Researcher: How does a small helical protein grip a sheet where exposed aromatic and aliphatic side chains lie among charged ones? It has to cover the greasy patches without stranding a charge. The target is a head-tail adaptor protein from Actinomycetes, possibly a single domain of it.

Target: MMFYGESVVVRTAGTVTDPYSGQAVPSWDATPIERTVDNVLVADGGSTEPQQDARNSVDSDFDLIFQAGSVPPSAQDRVVVRGLVCEVAGRPFLWRWPGSGDDAGTVVKVKIREG

Starting minibinder: MEELLRKIMEATKNNEPLSEEVREEAREAMRKAGMELPEEAYDDPHKQRLFALGGIYAIYLKEWEANQ

Folding the sequences together gives this model.
Amino acid sequence: MMFYGESVVVRTAGTVTDPYSGQAVPSWDATPIERTVDNVLVADGGSTEPQQDARNSVDSDFDLIFQAGSVPPSAQDRVVVRGLVCEVAGRPFLWRWPGSGDDAGTVVKVKIREG
Amino acid sequence: MEELLRKIMEATKNNEPLSEEVREEAREAMRKAGMELPEEAYDDPHKQRLFALGGIYAIYLKEWEANQ
Repeated sequence: MMFYGESVVVRTAGTVTDPYSGQAVPSWDATPIERTVDNVLVADGGSTEPQQDARNSVDSDFDLIFQAGSVPPSAQDRVVVRGLVCEVAGRPFLWRWPGSGDDAGTVVKVKIREG
Repeated sequence: MEELLRKIMEATKNNEPLSEEVREEAREAMRKAGMELPEEAYDDPHKQRLFALGGIYAIYLKEWEANQ
């Protein structure tokens, strides 16, 4: 039961085989592996303090809450949010239940990938 | 717990800080569950709202599953 949850698409870099080594290596030139994650809470991102120097000026464009049991993006993944391709910003914050250590959801900040 | 989550989601949808009452209720519920805000959230109303949303959502879902 969800208020305002949305579906997002998590993209993981595909692999290519290095023709000299024979090893699979990740490449964004390969077709990405896509998976849809439902019931993600999407909020406008935490911005834009400090107002002093605008280099790296936004913390995130969207903030995402993934439910326990879903597979959140890794730091190297991209996330399509409302049709916009985003990259993970910083480190996801993993909630854990005390005692058991079971997954209690993950907070992920993302920034729109603009080039 | 559902009502608290609803209030936090409404504040989030409207991009508004949590009222003092909602913030205190969220902090107490999370404290009882052993879920503490990250230090970066303590003085940032936007992050307080974000992490309260995540924490209260987790508590709500766990209670909902327990009642299935």

Modeller: The binder lays helix 4 across that sheet, with helix 1 and a loop at its flanks. Every structure and outcome here comes from computation, not experiment.

Researcher: The first round is R6Y+G55P+L61F. Binder R6 grazes target F3, G55 grazes target W95, and L61 rests on target Q67. What happens?

Modeller: Computed binding goes down sharply, and no reliable pose emerges. Proline could disrupt helix 4, though the three replacements cannot be separated. The starting design remains the incumbent.

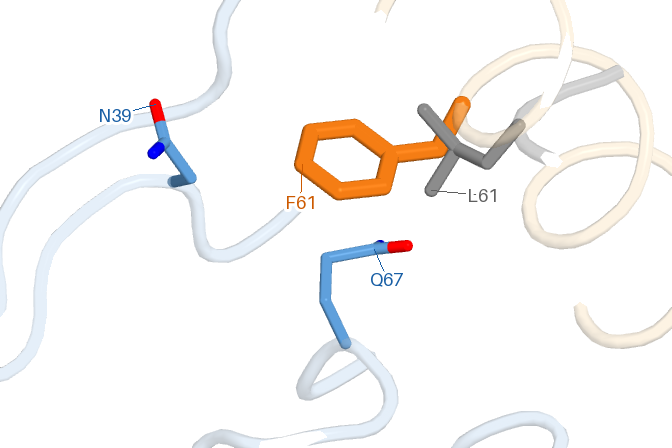
L61F near target N39 and Q67, with the old side chain gray, the new one orange and target residues blue. Dashes in these pictures mark polar contacts in a single prediction; only those that persist from model to model count as bonds in the text.

Researcher: What about H46F+L50M? Binder H46 lies against target G45 and G46, hydrogen-bonding to the G46 backbone and D63. L50 touches target D63 and V107.

Modeller: The pair is predicted to be harmful and is dropped. M50 additionally reaches target K109, but F46 finds no steady partner and binder F51 loses target V107. Giving up hydrogen bonds without gaining ring contacts may be the cost.

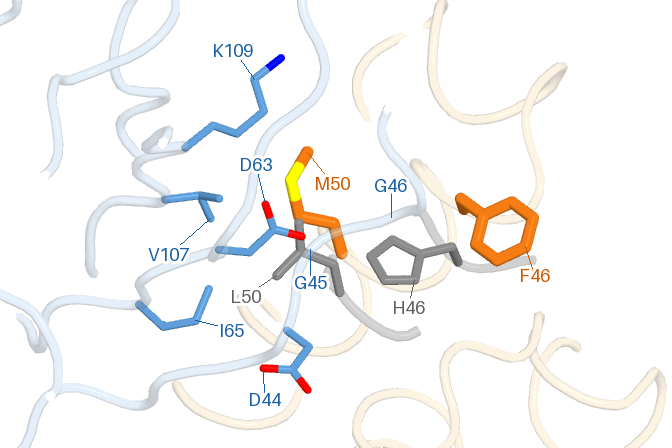
H46F and L50M among target G45, G46, D63, V107 and K109.

Researcher: Next is M9R+Y57G+A58L. Binder M9 touches target F3, Y4 and L41. Y57 covers target L41, I65 and Q67, hydrogen-bonding to the last, and A58 meets target W97 and A104.

Modeller: Predicted affinity is far lower, with no trustworthy pose, so the incumbent stays. Charging a greasy contact, deleting a ring and crowding a small site are all plausible causes.

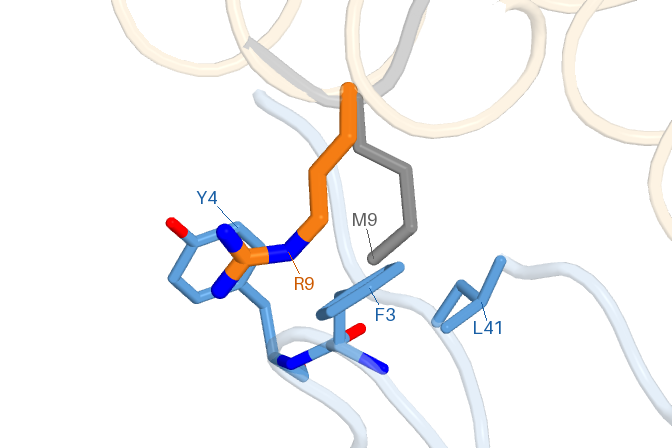
M9R, overlaid on the earlier design's pose, beside target F3, Y4 and L41.

Researcher: And D44S+L50M+F51Y? Binder D44 has no steady contact, L50 sits on target D63 and V107, and F51 on target F93, W95 and V107.

Modeller: This variant is predicted to bind better and becomes the incumbent. S44 stays free, M50 adds target K109, and Y51 keeps F93 and V107 but leaves W95. Binder L37 now meets that tryptophan, and E40 forms a salt bridge with target K109. The gain may come from engaging the lysine through both packing and charge.

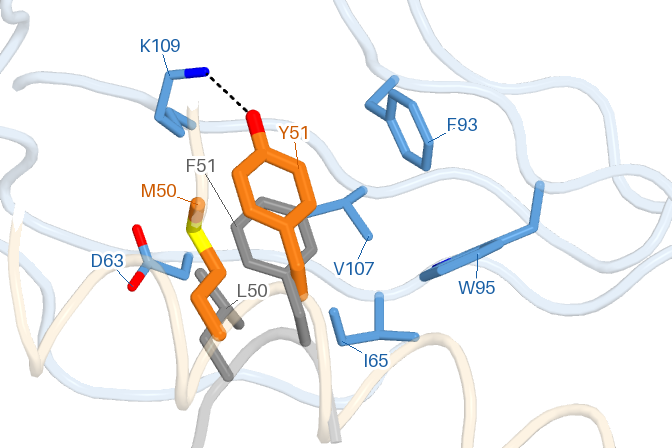
L50M and F51Y with target D63, F93, W95, V107 and K109.

Researcher: In D43L+A52I, neither original binder residue has a steady target contact. Does that change anything?

Modeller: Computed binding goes up, and both are carried forward. L43 only brushes target N56, I52 has no steady partner, and binder L37 and Y60 lose their contacts with target W95 and M1. The contacts do not explain the gain.

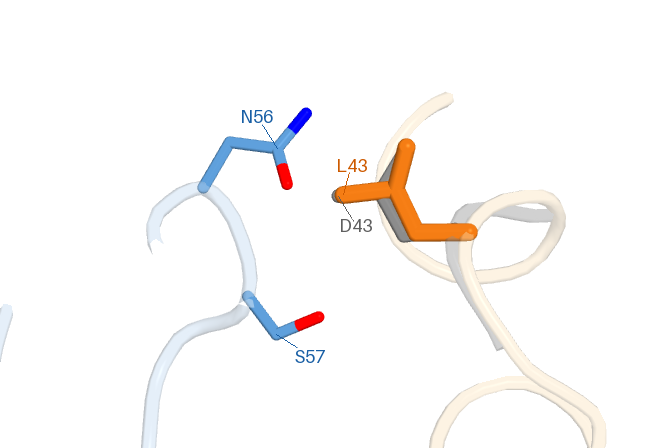
D43L near target N56 and S57.

Researcher: Then T12A+E24R+L43E? Binder T12 rests on target A43, E24 has no steady contact, and L43 skims target N56.

Modeller: They are predicted to be harmless, with no real gain, so the incumbent stands. A12 still meets target A43, while R24 and E43 hold nothing. These positions seem tolerant, at least in combination.

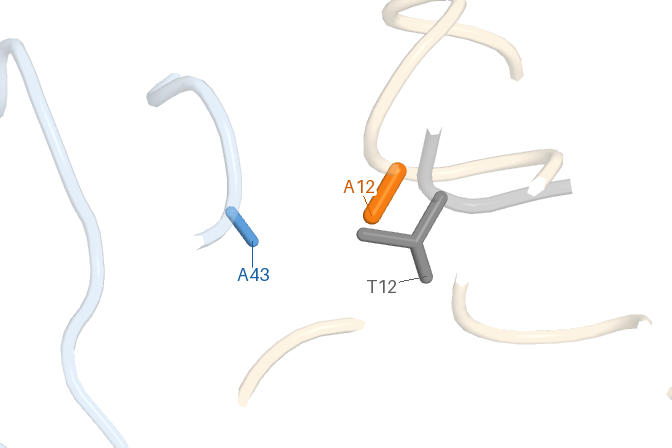
T12A beside target A43.

Researcher: Consider L5F+T12D+Y57W. Binder L5 lacks a steady partner, T12 touches target A43, and Y57 spans target L41, I65 and Q67 with its hydrogen bond.

Modeller: Predicted affinity is about the same, and nothing is adopted. F5 gains target Y4 and L41, and D12 keeps A43. W57 preserves the packing but loses the hydrogen bond, suggesting that a broad ring matters more there than the hydroxyl, unless other gains mask a loss.

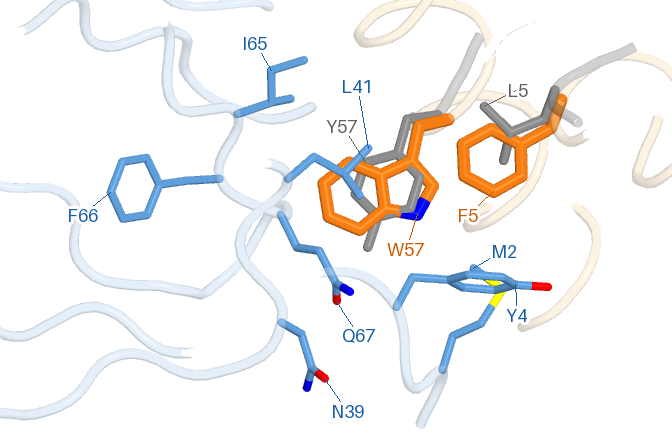
Y57W and L5F with target Y4, L41, I65 and Q67.

Researcher: How does L37I+P38T+K62R fare? In the binder's loop, L37 grazes target W95 and P38 lies on target F93, while K62 in helix 4 leans on target W97.

Modeller: It is predicted to bind much more weakly and is set aside. I37 and R62 contact their respective tryptophans, but T38 lets go of F93, and binder E40 loses its salt bridge. Proline may both cover the aromatic ring and hold the loop in shape.

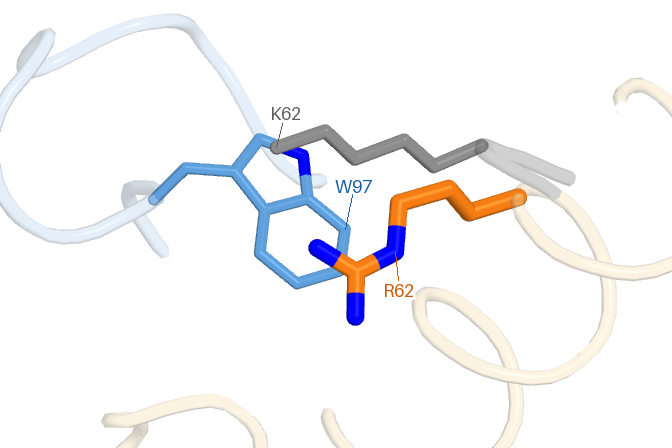
K62R beside target W97.

Researcher: Now Y57K+A58I. Binder Y57 covers target L41, I65 and Q67, and A58 fits against target W97 and A104.

Modeller: Computed binding goes down steeply, leaving the incumbent in place. The pose shifts. K57 hydrogen-bonds to target Q67 but abandons the hydrophobic patch, while I58 adds target W95. Both rounds that remove the ring at 57 also enlarge 58, so lost coverage, crowding or both could be responsible.

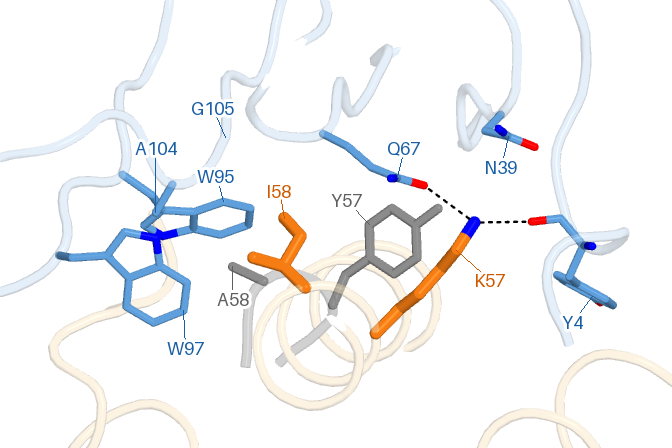
Y57K and A58I with target Q67, W95, W97 and A104.

Researcher: What of R6F+K47Q? In the incumbent, binder R6 has no steady contact and K47 hydrogen-bonds to the backbone of target V58.

Modeller: The pair is predicted to be very harmful and is not kept. F6 just reaches target F3, Q47 trades the hydrogen bond for contact with target S57, and binder E40 again parts from target K109. Losing those polar links may matter, though F6 could share the blame.

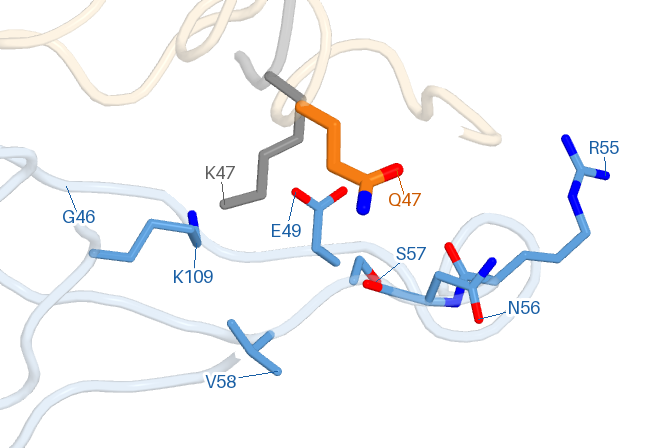
K47Q near target S57, V58 and K109.

Researcher: Take R6H+S44H+G55M. Binder R6 and S44 have no steady partners, and G55 lightly touches target W95.

Modeller: Predicted affinity is much lower, so the incumbent holds. H6 and H44 merely brush target M2 and Q52. M55 presses on W95, the pose moves, and binder E40 ends up near the like-charged target D63. Position 55 may have too little room for a larger residue.

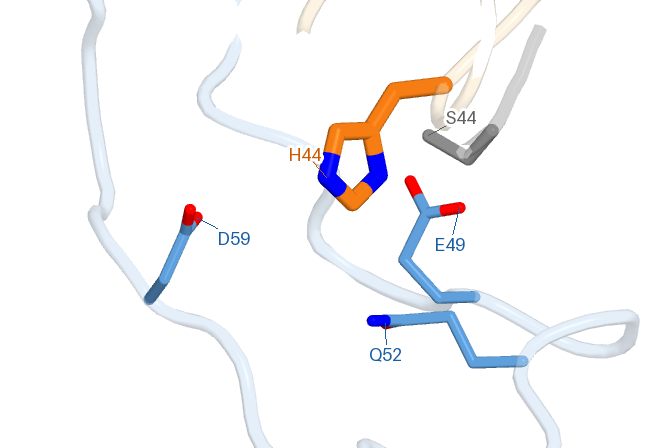
S44H near target E49, Q52 and D59.

Researcher: And M50I+Y60Q? Binder M50 reaches target D63, V107 and K109, and Y60 touches target F3.

Modeller: This one is predicted to bind worse and is dropped. I50 keeps D63 and gains I65 but loses V107 and K109, while Q60 detaches. New polar contacts, including binder K47 with target D63, apparently cannot replace the lost packing.

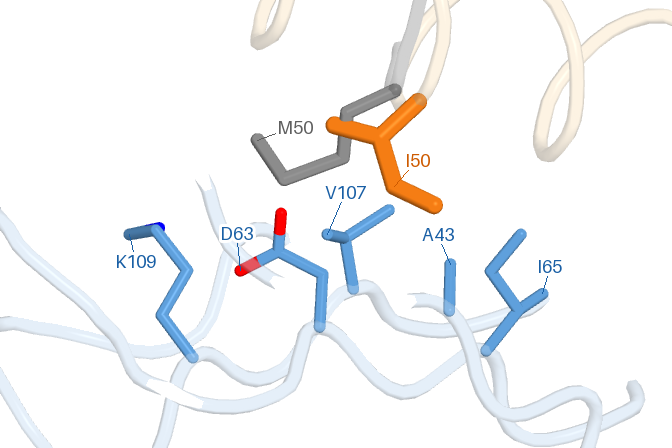
M50I among target D63, I65, V107 and K109.

Researcher: E36K+L37K changes two binder loop residues that each graze target W95. What follows?

Modeller: Computed binding goes down a long way, with no dependable pose, and neither is kept. Such light contacts explain little, but L37 may support the loop in a way that a charged side chain cannot.

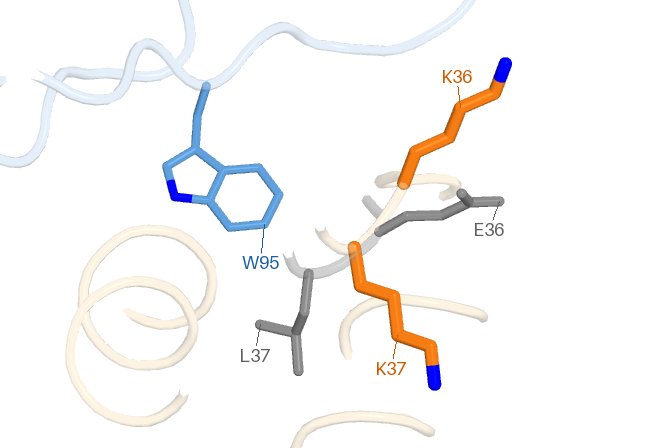
E36K and L37K beside target W95.

Researcher: What about T12A+N14R+H46F? Binder T12 meets target A43, and N14 has no steady contact. H46 lies on target G45 and G46, hydrogen-bonding to the G46 backbone and D63.

Modeller: The variant is predicted to bind more tightly and takes over as incumbent. A12 keeps A43, R14 stays free, and F46 settles on target G46 and S47. Binder R49 hydrogen-bonds to the target D44 backbone, while L37 and the Y51 backbone engage target W95. H46F found no partner in the second round, so its value probably depends on the surrounding sequence.

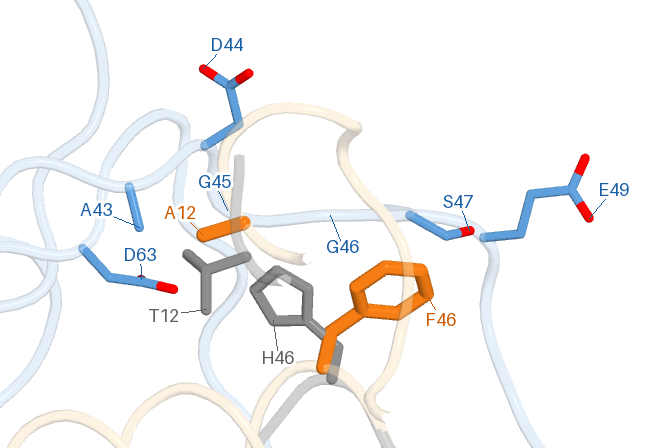
H46F and T12A with target A43, G45, G46, S47 and D63.

Researcher: Then M50Y+Y51Q? Binder M50 touches target D63, V107 and K109. Y51 rests on target F93, and its backbone hydrogen-bonds to target W95.

Modeller: It is predicted to bind far worse, so the incumbent stays. Both new residues retain those partners, yet binder A12, P38 and E40 lose target A43, F93 and K109 respectively. A bulky ring at 50, or a missing one at 51, may unsettle the neighboring contacts.

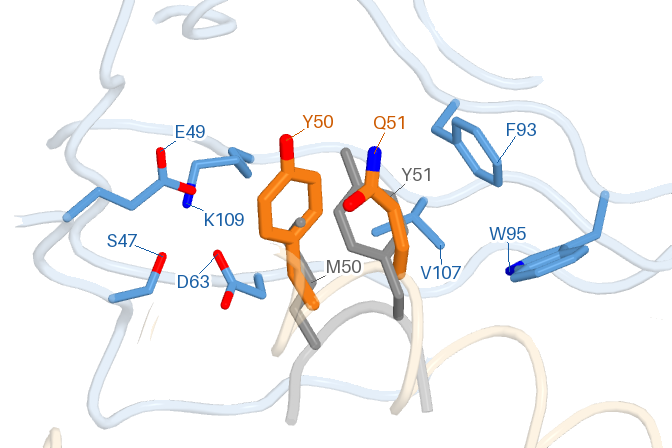
M50Y and Y51Q with target D63, F93, W95, V107 and K109.

Researcher: How about M9G+M35L+I59L? Binder M9 touches target L41, M35 spans target W95 and W97, and I59 meets W97.

Modeller: Predicted affinity is lower, and the set is dropped. L35 and L59 keep their partners, but G9 loses L41, and binder L37 and Y51 let go of target W95. Glycine may both uncover a greasy spot and loosen helix 1.

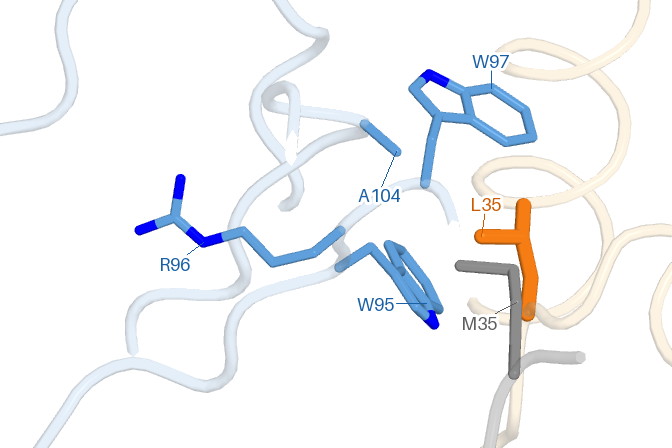
M35L beside target W95 and W97.

Researcher: Which design comes out best, and what does this target want?

Modeller: The best carries T12A+N14R+D43L+D44S+H46F+L50M+F51Y+A52I. It has a confidently modelled interface and is predicted to bind far better than the start.

Final minibinder: MEELLRKIMEAAKRNEPLSEEVREEAREAMRKAGMELPEEAYLSPFKQRMYILGGIYAIYLKEWEANQ

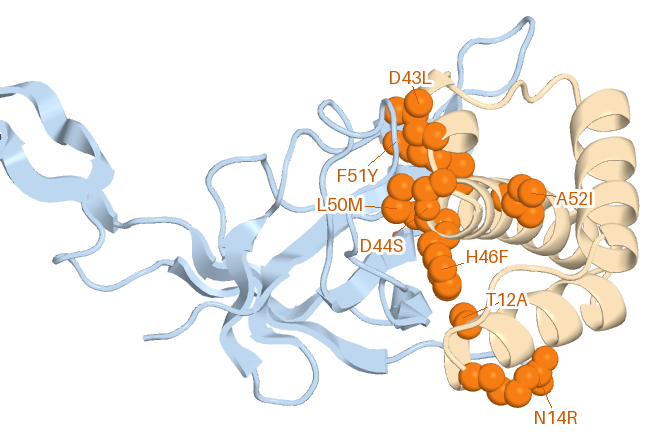
The whole final complex, with the target pale blue, the binder pale orange and side chains that differ from the start as orange spheres.

Modeller: The predictions favor hydrophobic coverage centered on helix 4. That means a large aromatic at binder 57 over target L41, I65 and Q67, a ring at 51 on target F93, and a flexible methionine at 50 reaching target V107 and K109. Small residues at binder 55 and 58 appear to leave room for target W95 and W97, which binder M35, L37, P38 and I59 help cover. Binder M9 adds packing on target L41.

At the edges, they favor binder E40 paired with target K109, binder K47 and R49 bonding to the target backbone, and, in this sequence, phenylalanine at 46.

They disfavor proline or bulk at binder 55, larger residues at 58, loss of the rings at 51 or 57, lysines at 36 and 37, and rings in place of R6. Every replacement comes with others, so these preferences remain inferences from combinations.